Molecular recognition of an NTF2 fold immunity protein by a minibinder

The surface that the binder covers on its target, an NTF2 fold immunity protein from Actinomycetes, is built largely from loops, with contributions from helices and strands. Aliphatic and aromatic side chains lie among acidic and basic ones. The binder is a helical protein of 86 residues.

Target sequence: MSQDDQQNDRGIAGARAAAQDFFDEMRRWEEWMESCRRDTTYADQLAAVKAVFDRYLAKKALARHQSRYDLLCFGTPPEFAEPILRVEQETPRKCWVYVPEGLIGGEARYAMVRESGAWKAAFKEVDVALTGGWKRWLDL

Starting binder sequence: QNIIKMLEKLLEQLEEKVEADGDKKLKEAVEKFKELMEIVKELERNDNLTPHHVKKLMHYVVIDLDDELGEFAEDVLRKIIAAYRR

Structure prediction before any mutation:
């Protein structure tokens, strides 16, 4: 099976690409915040990250963030610089994208779901003990 | 510089609730908090501690707690973030 045949945007390759694009844009925002936040307004900082969220997050994830922007932080080093370890397809409309959890150890995984013909990030889980006991993370 | 003190005060309050209630989830959260405090202290010694680190620690600690304790932890986080805004 060729990669072009799996270029089906509905499968693992599509979910991986969407997650990578989201991580790259968040990483870019984090790097910008580190270097330039003193020269920008809070409103500009929020507008930039909201543009990323609007593009890449599922509707339920957007709703969760709408009242929580005052908790917004950026990582130093960037949180979204971690490599994708693997991707698993759970259903035709849902994939899990796994990354290391750099601060507390273990792994995190992002639920990528299909909405309106695109893969969107819906929520994040963590497994610090690597026991398969995945727990819903409050942020994402 | 005040982050460690704010976190230690929160830990003390949580420990008092564990002693009063014996809640297994709260007790587990307190033990996680103690483990992660060592990471936080190392970051502070290296002048690398940020509100982002505290936010991740708080999420890890409260991930299984009830909504009341979760909201209390978020209020502490808001104060830390506000203290670091210029």
């Amino acid at each position: 099976m060729s990669q072009d045949d799996q270029q089906n945007d509905r499968g693992i390759a599509g979910a991986r690409a969407a997650a990578q694009d989201f991580f790259d844009e968040m990483r870019r925002w984090e790097e910008w915040m580190e270097s330039c936040r003193r020269d920008t307004t809070y409103a500009d900082q929020l507008a930039a990250v909201k543009a990323v969220f609007d593009r890449y997050l599922a509707k339920k994830a957007l709703a969760r963030h709408q009242s929580r922007y005052d908790l917004l932080c950026f990582g130093t080093p960037p949180e979204f610089a971690e490599p994708i370890l693997r991707v698993e397809q759970e259903t035709p409309r849902k994939c899990w994208v796994y990354v290391p959890e750099g601060l507390i150890g273990g792994e995190a995984r992002y639920a990528m779901v299909r909405e309106s013909g695109a893969w969107k990030a819906a929520f994040k889980e963590v497994d610090v003990a690597l026991t398969g006991g995945w727990k819903r993370w409050l942020d994402l | 510089q005040n982050i460690i003190k704010m976190l230690e005060k929160l830990l003390e309050q949580l420990e008092e609730k564990v002693e009063a209630d014996g809640d297994k989830k709260l007790k587990e959260a307190v033990e996680k908090f103690k483990e992660l405090m060592e990471i936080v202290k190392e970051l502070e010694r290296n002048d690398n501690l940020t509100p982002h680190h505290v936010k991740k620690l708080m999420h890890y600690v409260v991930i299984d707690l009830d909504d009341e304790l979760g909201e209390f932890a978020e209020d502490v986080l808001r104060k830390i973030i506000a203290a670091y805004r210029r």

All structures and outcomes here come from computational prediction, not measurement, and real binding may differ.

At the start, binder helix 3 lies across target C73, E79, L103, I104 and W137, while helix 4 runs past target R68, D70 and L71. Each mutant carries substitutions in the current lead, the best binder so far, and is compared with it.

1. The combination I39L, L77V and Y84D is predicted to enhance affinity greatly over the starting binder. In helix 2, L39 reaches target L103, whereas isoleucine has no steady contact. In helix 4, the smaller V77 still meets target L71, and D84 replaces an unengaged tyrosine with a salt bridge and a backbone hydrogen bond to target R37. The added nonpolar contact and the charge pair are both plausible contributors. All three substitutions pass into the current lead.

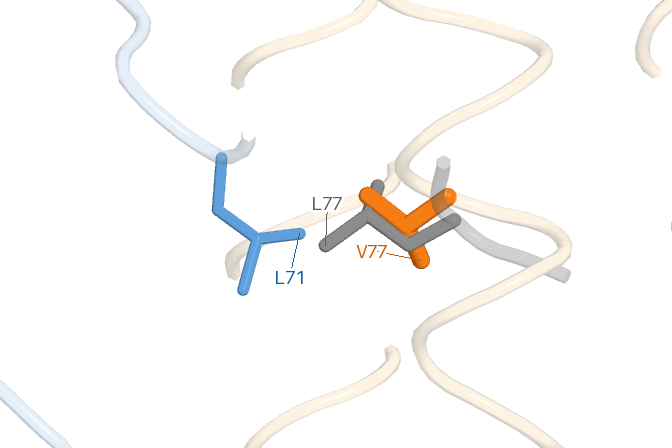
Binder L77V beside target L71, with the old side chain in gray, the new one in orange and the target in blue. These views use one predicted model apiece and draw its polar contacts as dashes; some don't hold up in repeat predictions, and the text doesn't count them.

2. The predicted affinity conferred by L57F, I63Y and E74S falls far below that of the current lead. In the lead, L57 of helix 3 touches target L103, loop residue I63 lies against target K135 and W137, and E74 of helix 4 pairs with target R68. The mutant cannot be placed reliably, so its contacts are unknown. Serine gives up the charge, and the two rings may be too bulky. The lead is unchanged.

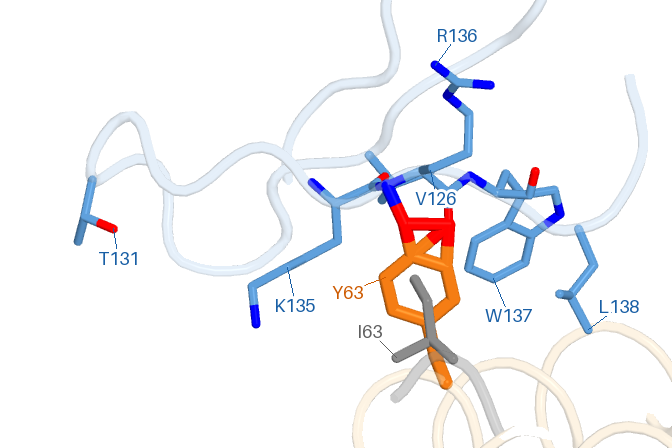
Binder I63Y near target K135, R136, W137 and L138.

3. The mutant carrying Y60K, V77I and R86N is computed to be strongly destabilizing for binding. Y60, in helix 3, spreads over target E101, I104, V126, V128, T131 and W137. Lysine retains only I104, hydrogen bonding to its backbone, and helix 2 loses its contacts with target L103 and L130. I77 still meets target L71, and the terminal residue has little contact in either form. Replacing a ring with a charge on a largely nonpolar patch is the likeliest cause. None is kept.

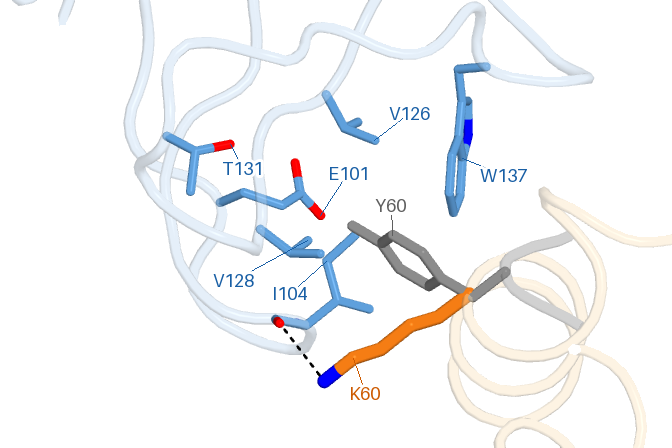
Binder Y60K with target I104, V126, V128 and W137.

4. According to the prediction, K32R, Y60F and G70I make the binder better at holding the target. In helix 4, I70 reaches target L138, adding nonpolar contact where glycine offers none. F60 keeps the ring against target I104, V128 and W137, suggesting that the hydroxyl is dispensable. R32, in helix 2, lacks the lysine's contact with target L130 in this model. Credit cannot be divided among the three, which together form the new lead.

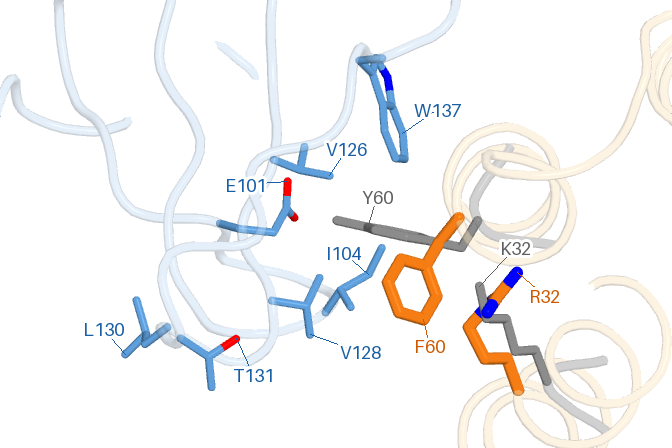
Binder Y60F and K32R with target I104, V128, L130 and W137.

5. For H53F with R85K, the computed verdict is a loss. Near the end of helix 4, lysine fails to keep the arginine's contact with target Y42. In helix 3, F53 touches target L103 just as histidine does, but binder L39 and L57 both lose that leucine. The larger, more hydrophobic ring may be displacing its neighbours. The lead stands.

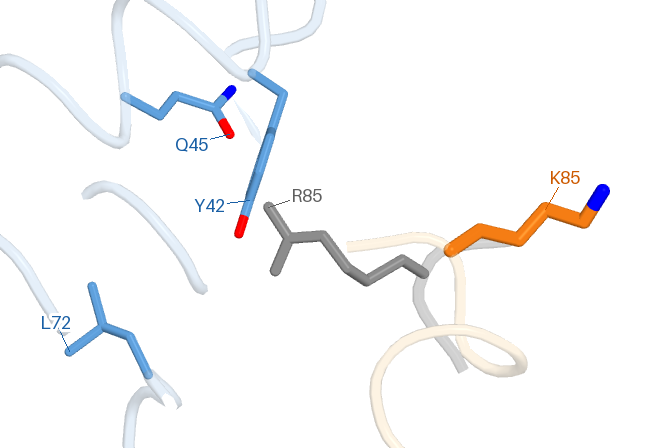
Binder R85K near target Y42, Q45 and L72.

6. The pair E28L and L57I is predicted to enhance affinity relative to the current lead. Position 28, in helix 2, has no steady target contact before or after. I57 keeps target L103 but gives up I104. Elsewhere, binder K56 settles against target E79 and binder I63 reaches target T131, while binder H53 leaves L103. A small adjustment of helix 3 is possible, but the contacts do not clearly explain the result. Both substitutions are carried forward.

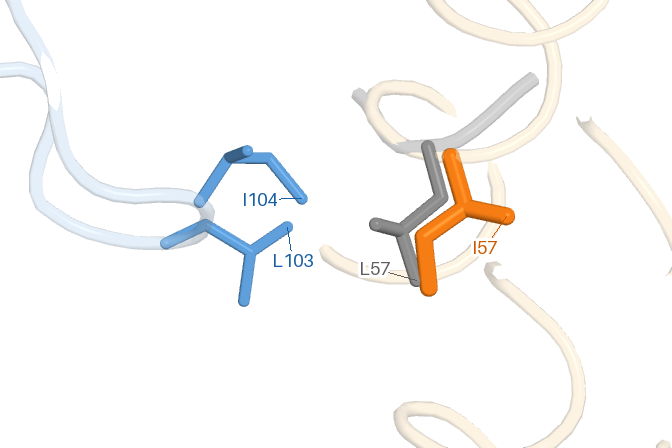
Binder L57I beside target L103 and I104.

7. The modelled affinity conferred by K55G and F60W trails that of the current lead by a wide margin. K55, in helix 3, hydrogen bonds to the backbone of target L71, lies along C73 and forms a salt bridge with D139. Glycine does none of this and also tends to weaken helices. In the lead, F60 now spans target E101, I104, V126, V128, L130 and W137; tryptophan, though larger, keeps only I104, V128 and W137. Either substitution could be responsible, and neither is retained.

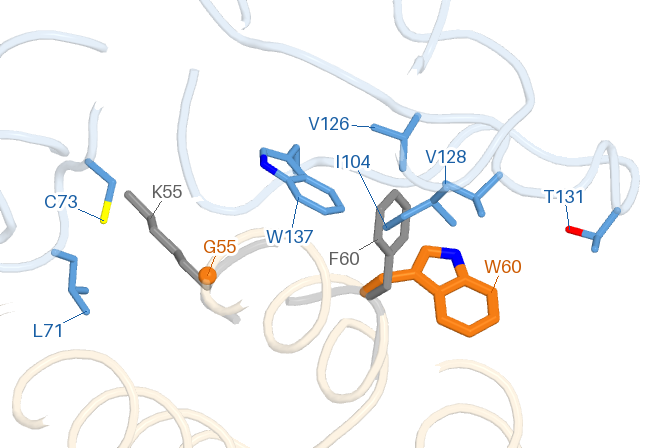
Binder F60W and K55G with target L71, C73, I104, V128 and W137.

8. Together, L39I, F60A and I81A are expected to destabilize binding. I39 only grazes target L103. A60 retains target I104 and W137 but cannot reach the valines covered by phenylalanine. In helix 4, A81 gives up the isoleucine's firm contact with target L71 and C73. Each substitution thins the nonpolar packing, which probably accounts for the decline. The lead is unchanged.

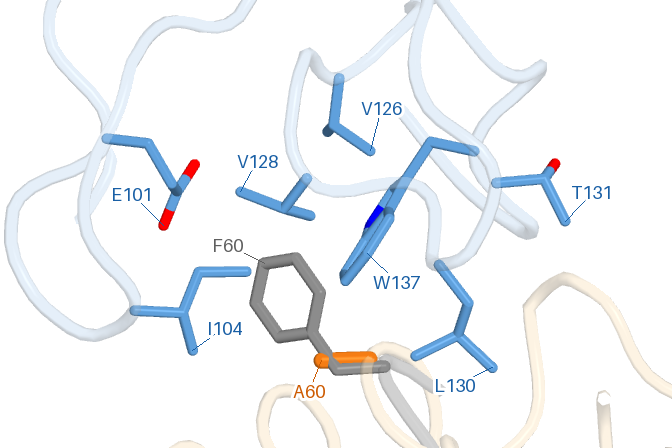
Binder F60A with target I104, V126, V128 and W137.

9. In the model, T50N, F60V and D64I leave the binder much worse at holding the target. Loop position 50 only brushes target T76 in either form. V60 keeps target L130 and W137 but loses I104 and both valines. In the loop after helix 3, I64 trades a salt bridge with target K135 for a glancing contact with L130. The missing ring and the missing charge may compound each other. The mutant is set aside.

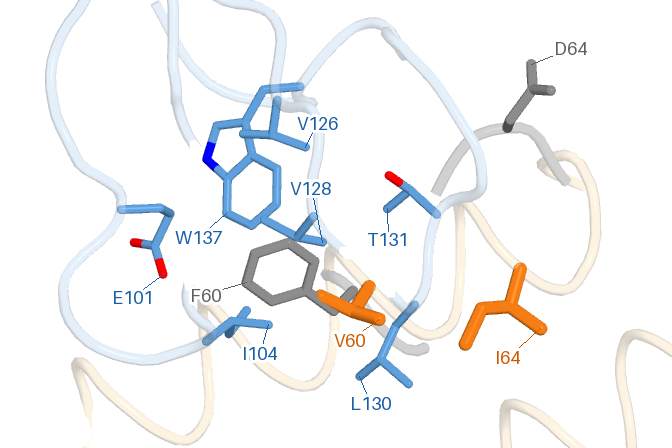
Binder F60V and D64I with target I104, V128, L130 and W137.

10. For L36F with P51L, the prediction is a loss. In helix 2, L36 rests against target L130, whereas phenylalanine meets I104 instead, and binder R32 and F60 also lose L130. Position 51, early in helix 3, stays at the fringe of target C73, but neighbouring binder H52 loses its contact there. The ring may disturb the cluster around L130, although removing the proline could also matter. Neither is adopted.

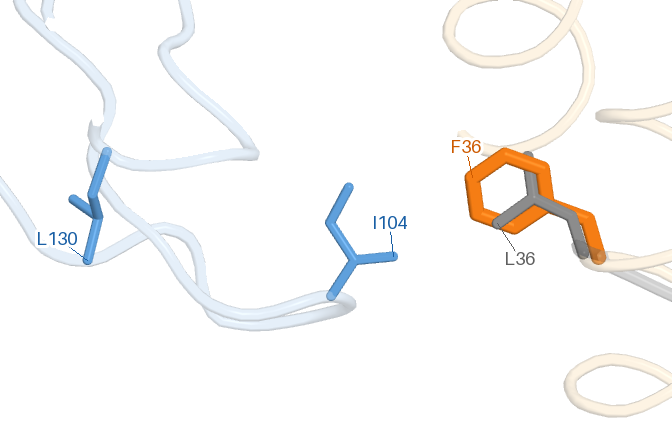
Binder L36F with target I104 and L130.

11. The set K56F, I57E and E74M is predicted to reduce affinity sharply. No dependable arrangement of the complex emerges, so only the lead's contacts offer clues. There, K56 of helix 3 forms salt bridges with target E79 and E101, I57 touches target L103, and E74 pairs with target R68. The mutant removes both charged partners and puts an acid at a position that faces leucine, a likely mismatch throughout. The lead stands.

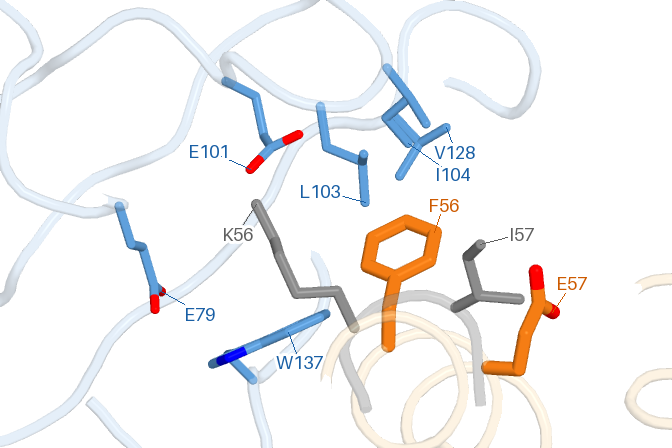
Binder K56F and I57E near target E79, E101, L103 and W137.

12. The computed affinity conferred by R78E and I81K lies far below that of the current lead. In helix 4, R78 forms a salt bridge with target D70, and glutamate turns this into a meeting of like charges. K81 hydrogen bonds to the backbone of target D70 and L72 and keeps C73, but loses the isoleucine's contact with L71. The new hydrogen bonds apparently cannot offset repulsion and poorer nonpolar packing. Both are discarded.

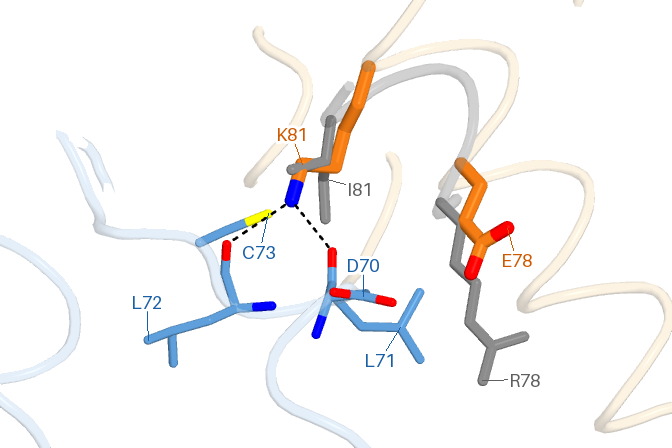
Binder I81K and R78E with target D70, L71, L72 and C73.

13. The mutant with V77I and R85L is modelled as roughly neutral for binding. I77 meets target L71 as valine does, and L85 loses the arginine's contact with target Y42, while binder I63 gains target L138. Unless opposing effects cancel, the Y42 contact contributes little, which shifts suspicion in mutant 5 toward H53F. With no clear advantage, the mutant does not replace the lead.

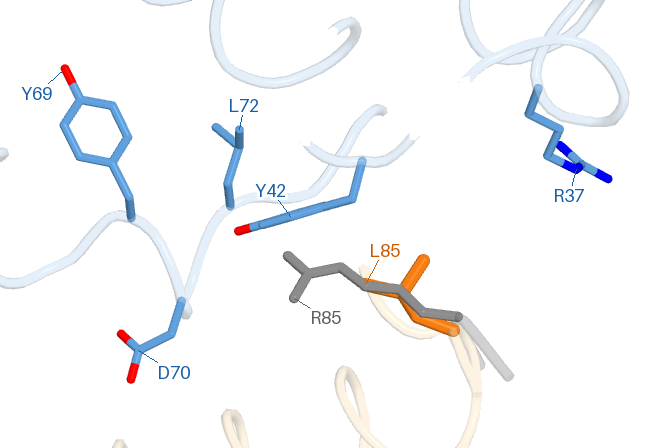
Binder R85L near target R37, Y42, Y69 and L72.

14. The prediction has I70V and R85P making the binder worse at holding the target. V70 still touches target L138. P85 loses target Y42, and binder L36 and F60 part from target L130. Since leucine at 85 also gives up Y42 without evident cost, the explanation may lie in proline distorting the helix end or in the shorter side chain at 70. The lead is retained.

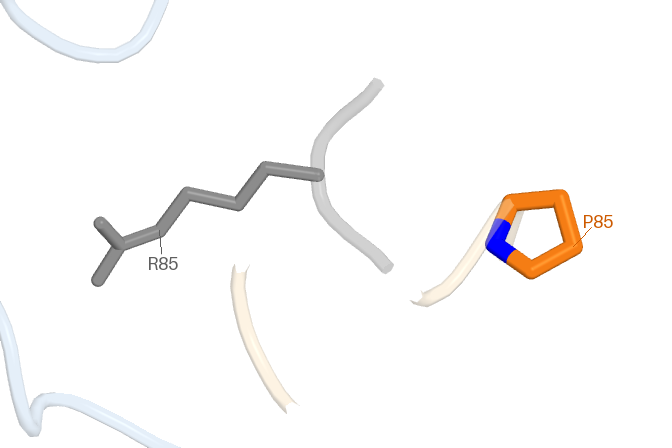
Binder R85P, with the earlier binder overlaid on the new pose and no target residue near enough to draw.

15. With L39N, F60I and I70L, the expected result is a loss. The polar N39 only skims target L103 and I104, a poor chemical match. I60 keeps target I104, L130 and W137 but not E101, V126 or V128, while L70 preserves the contact with target L138. Reduced nonpolar coverage at 39 and 60 is a reasonable explanation. None is carried forward.

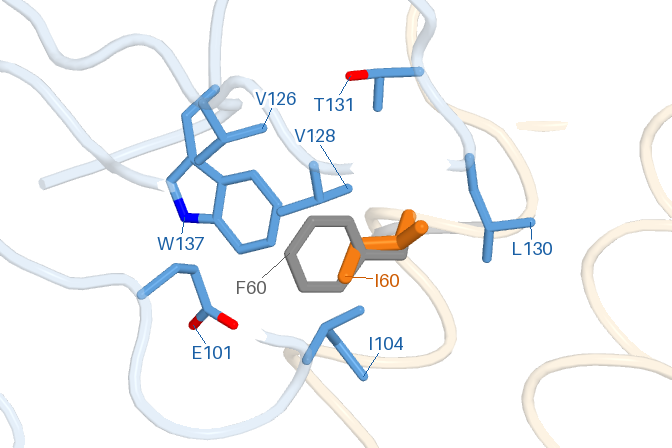
Binder F60I with target I104, V126, V128, L130 and W137.

16. The combination F60I, E74Y and R85V is predicted to reduce affinity relative to the current lead. I60 again misses target V126 and V128. Y74 exchanges the salt bridge with target R68 for a hydrogen bond, keeps L71 and adds L138, while V85 loses target Y42. The recurring shortfall at 60 implicates isoleucine, although the lost charge at 74 may contribute. The lead is unchanged.

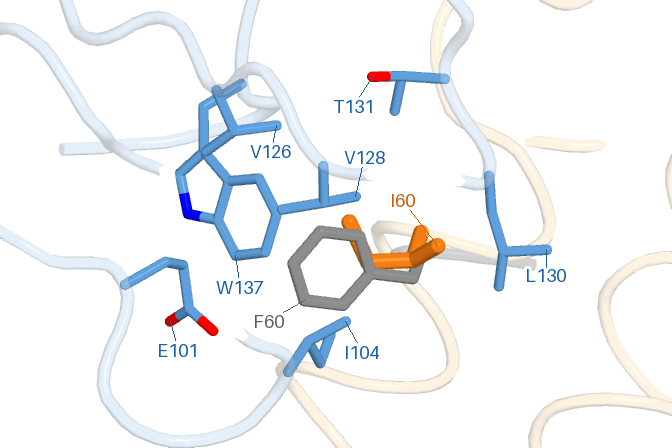
Binder F60I among target E101, I104, V128, L130 and W137.

17. The predicted affinity conferred by L43Q, V62R and D84N trails far behind that of the current lead, and the mutant's position on the target is uncertain. In the lead, L43 of helix 2 and V62 of helix 3 only brush target L103 and L138, respectively, while D84 pairs with target R37. Asparagine removes that charge. The other two substitutions may disturb the binder's own packing, though the contacts cannot show this. None is kept.

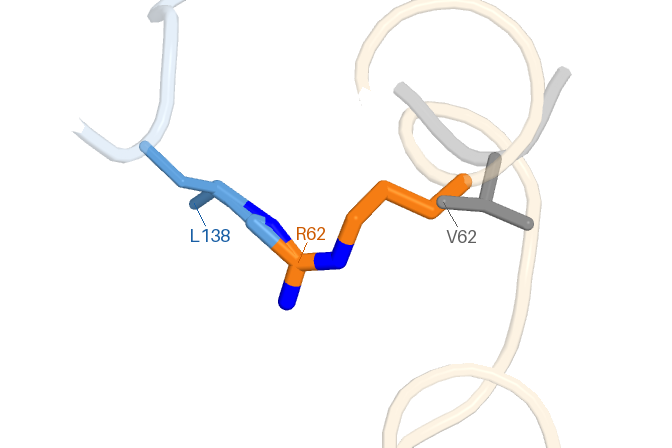
Binder V62R near target L138.

The best design overall is mutant 6, which carries E28L, K32R, I39L, L57I, Y60F, G70I, L77V and Y84D. Its interface is modelled with confidence, and it is predicted to bind far better than the starting binder.

Final binder sequence: QNIIKMLEKLLEQLEEKVEADGDKKLKLAVERFKELMELVKELERNDNLTPHHVKKIMHFVVIDLDDELIEFAEDVVRKIIAADRR

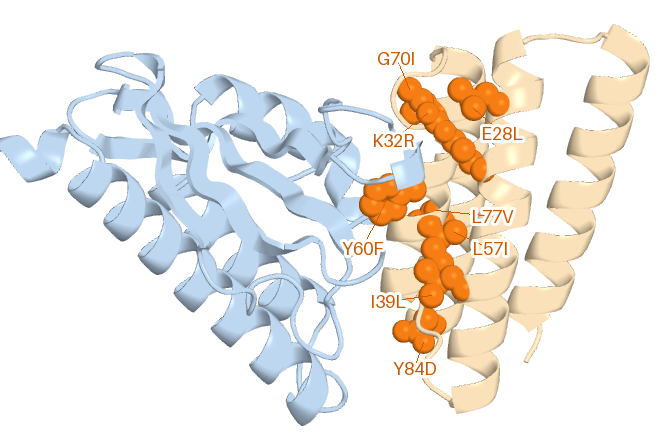
The final complex, with the target in pale blue, the binder in pale orange and side chains that differ from the start as orange spheres.

The predictions favor a nonpolar centre bordered by complementary charges, although substitutions are always tested in groups and individual roles remain inferences. At the centre, binder F60 covers target I104, V126, V128, L130 and W137. Aliphatic binder residues surround it: L36 against target L130, L39 and I57 against L103, I63 against W137, I70 against L138, and V77 and I81 against L71.

Around these, the favored binder offers K55 to target D139, K56 to E79 and E101, and R78 to D70, with H52 hydrogen bonding to E79. Its acids D64, E74 and D84 meet target K135, R68 and R37, respectively. Isoleucine at 77 and leucine at 85 appear tolerated together.

The predictions disfavor mutants that remove or reverse these charges, place polar residues at 39, 57 or 81, or introduce larger rings at 36, 53, 57 or 63. At position 60 they favor phenylalanine, with tyrosine workable, over tryptophan, lysine or smaller aliphatic side chains.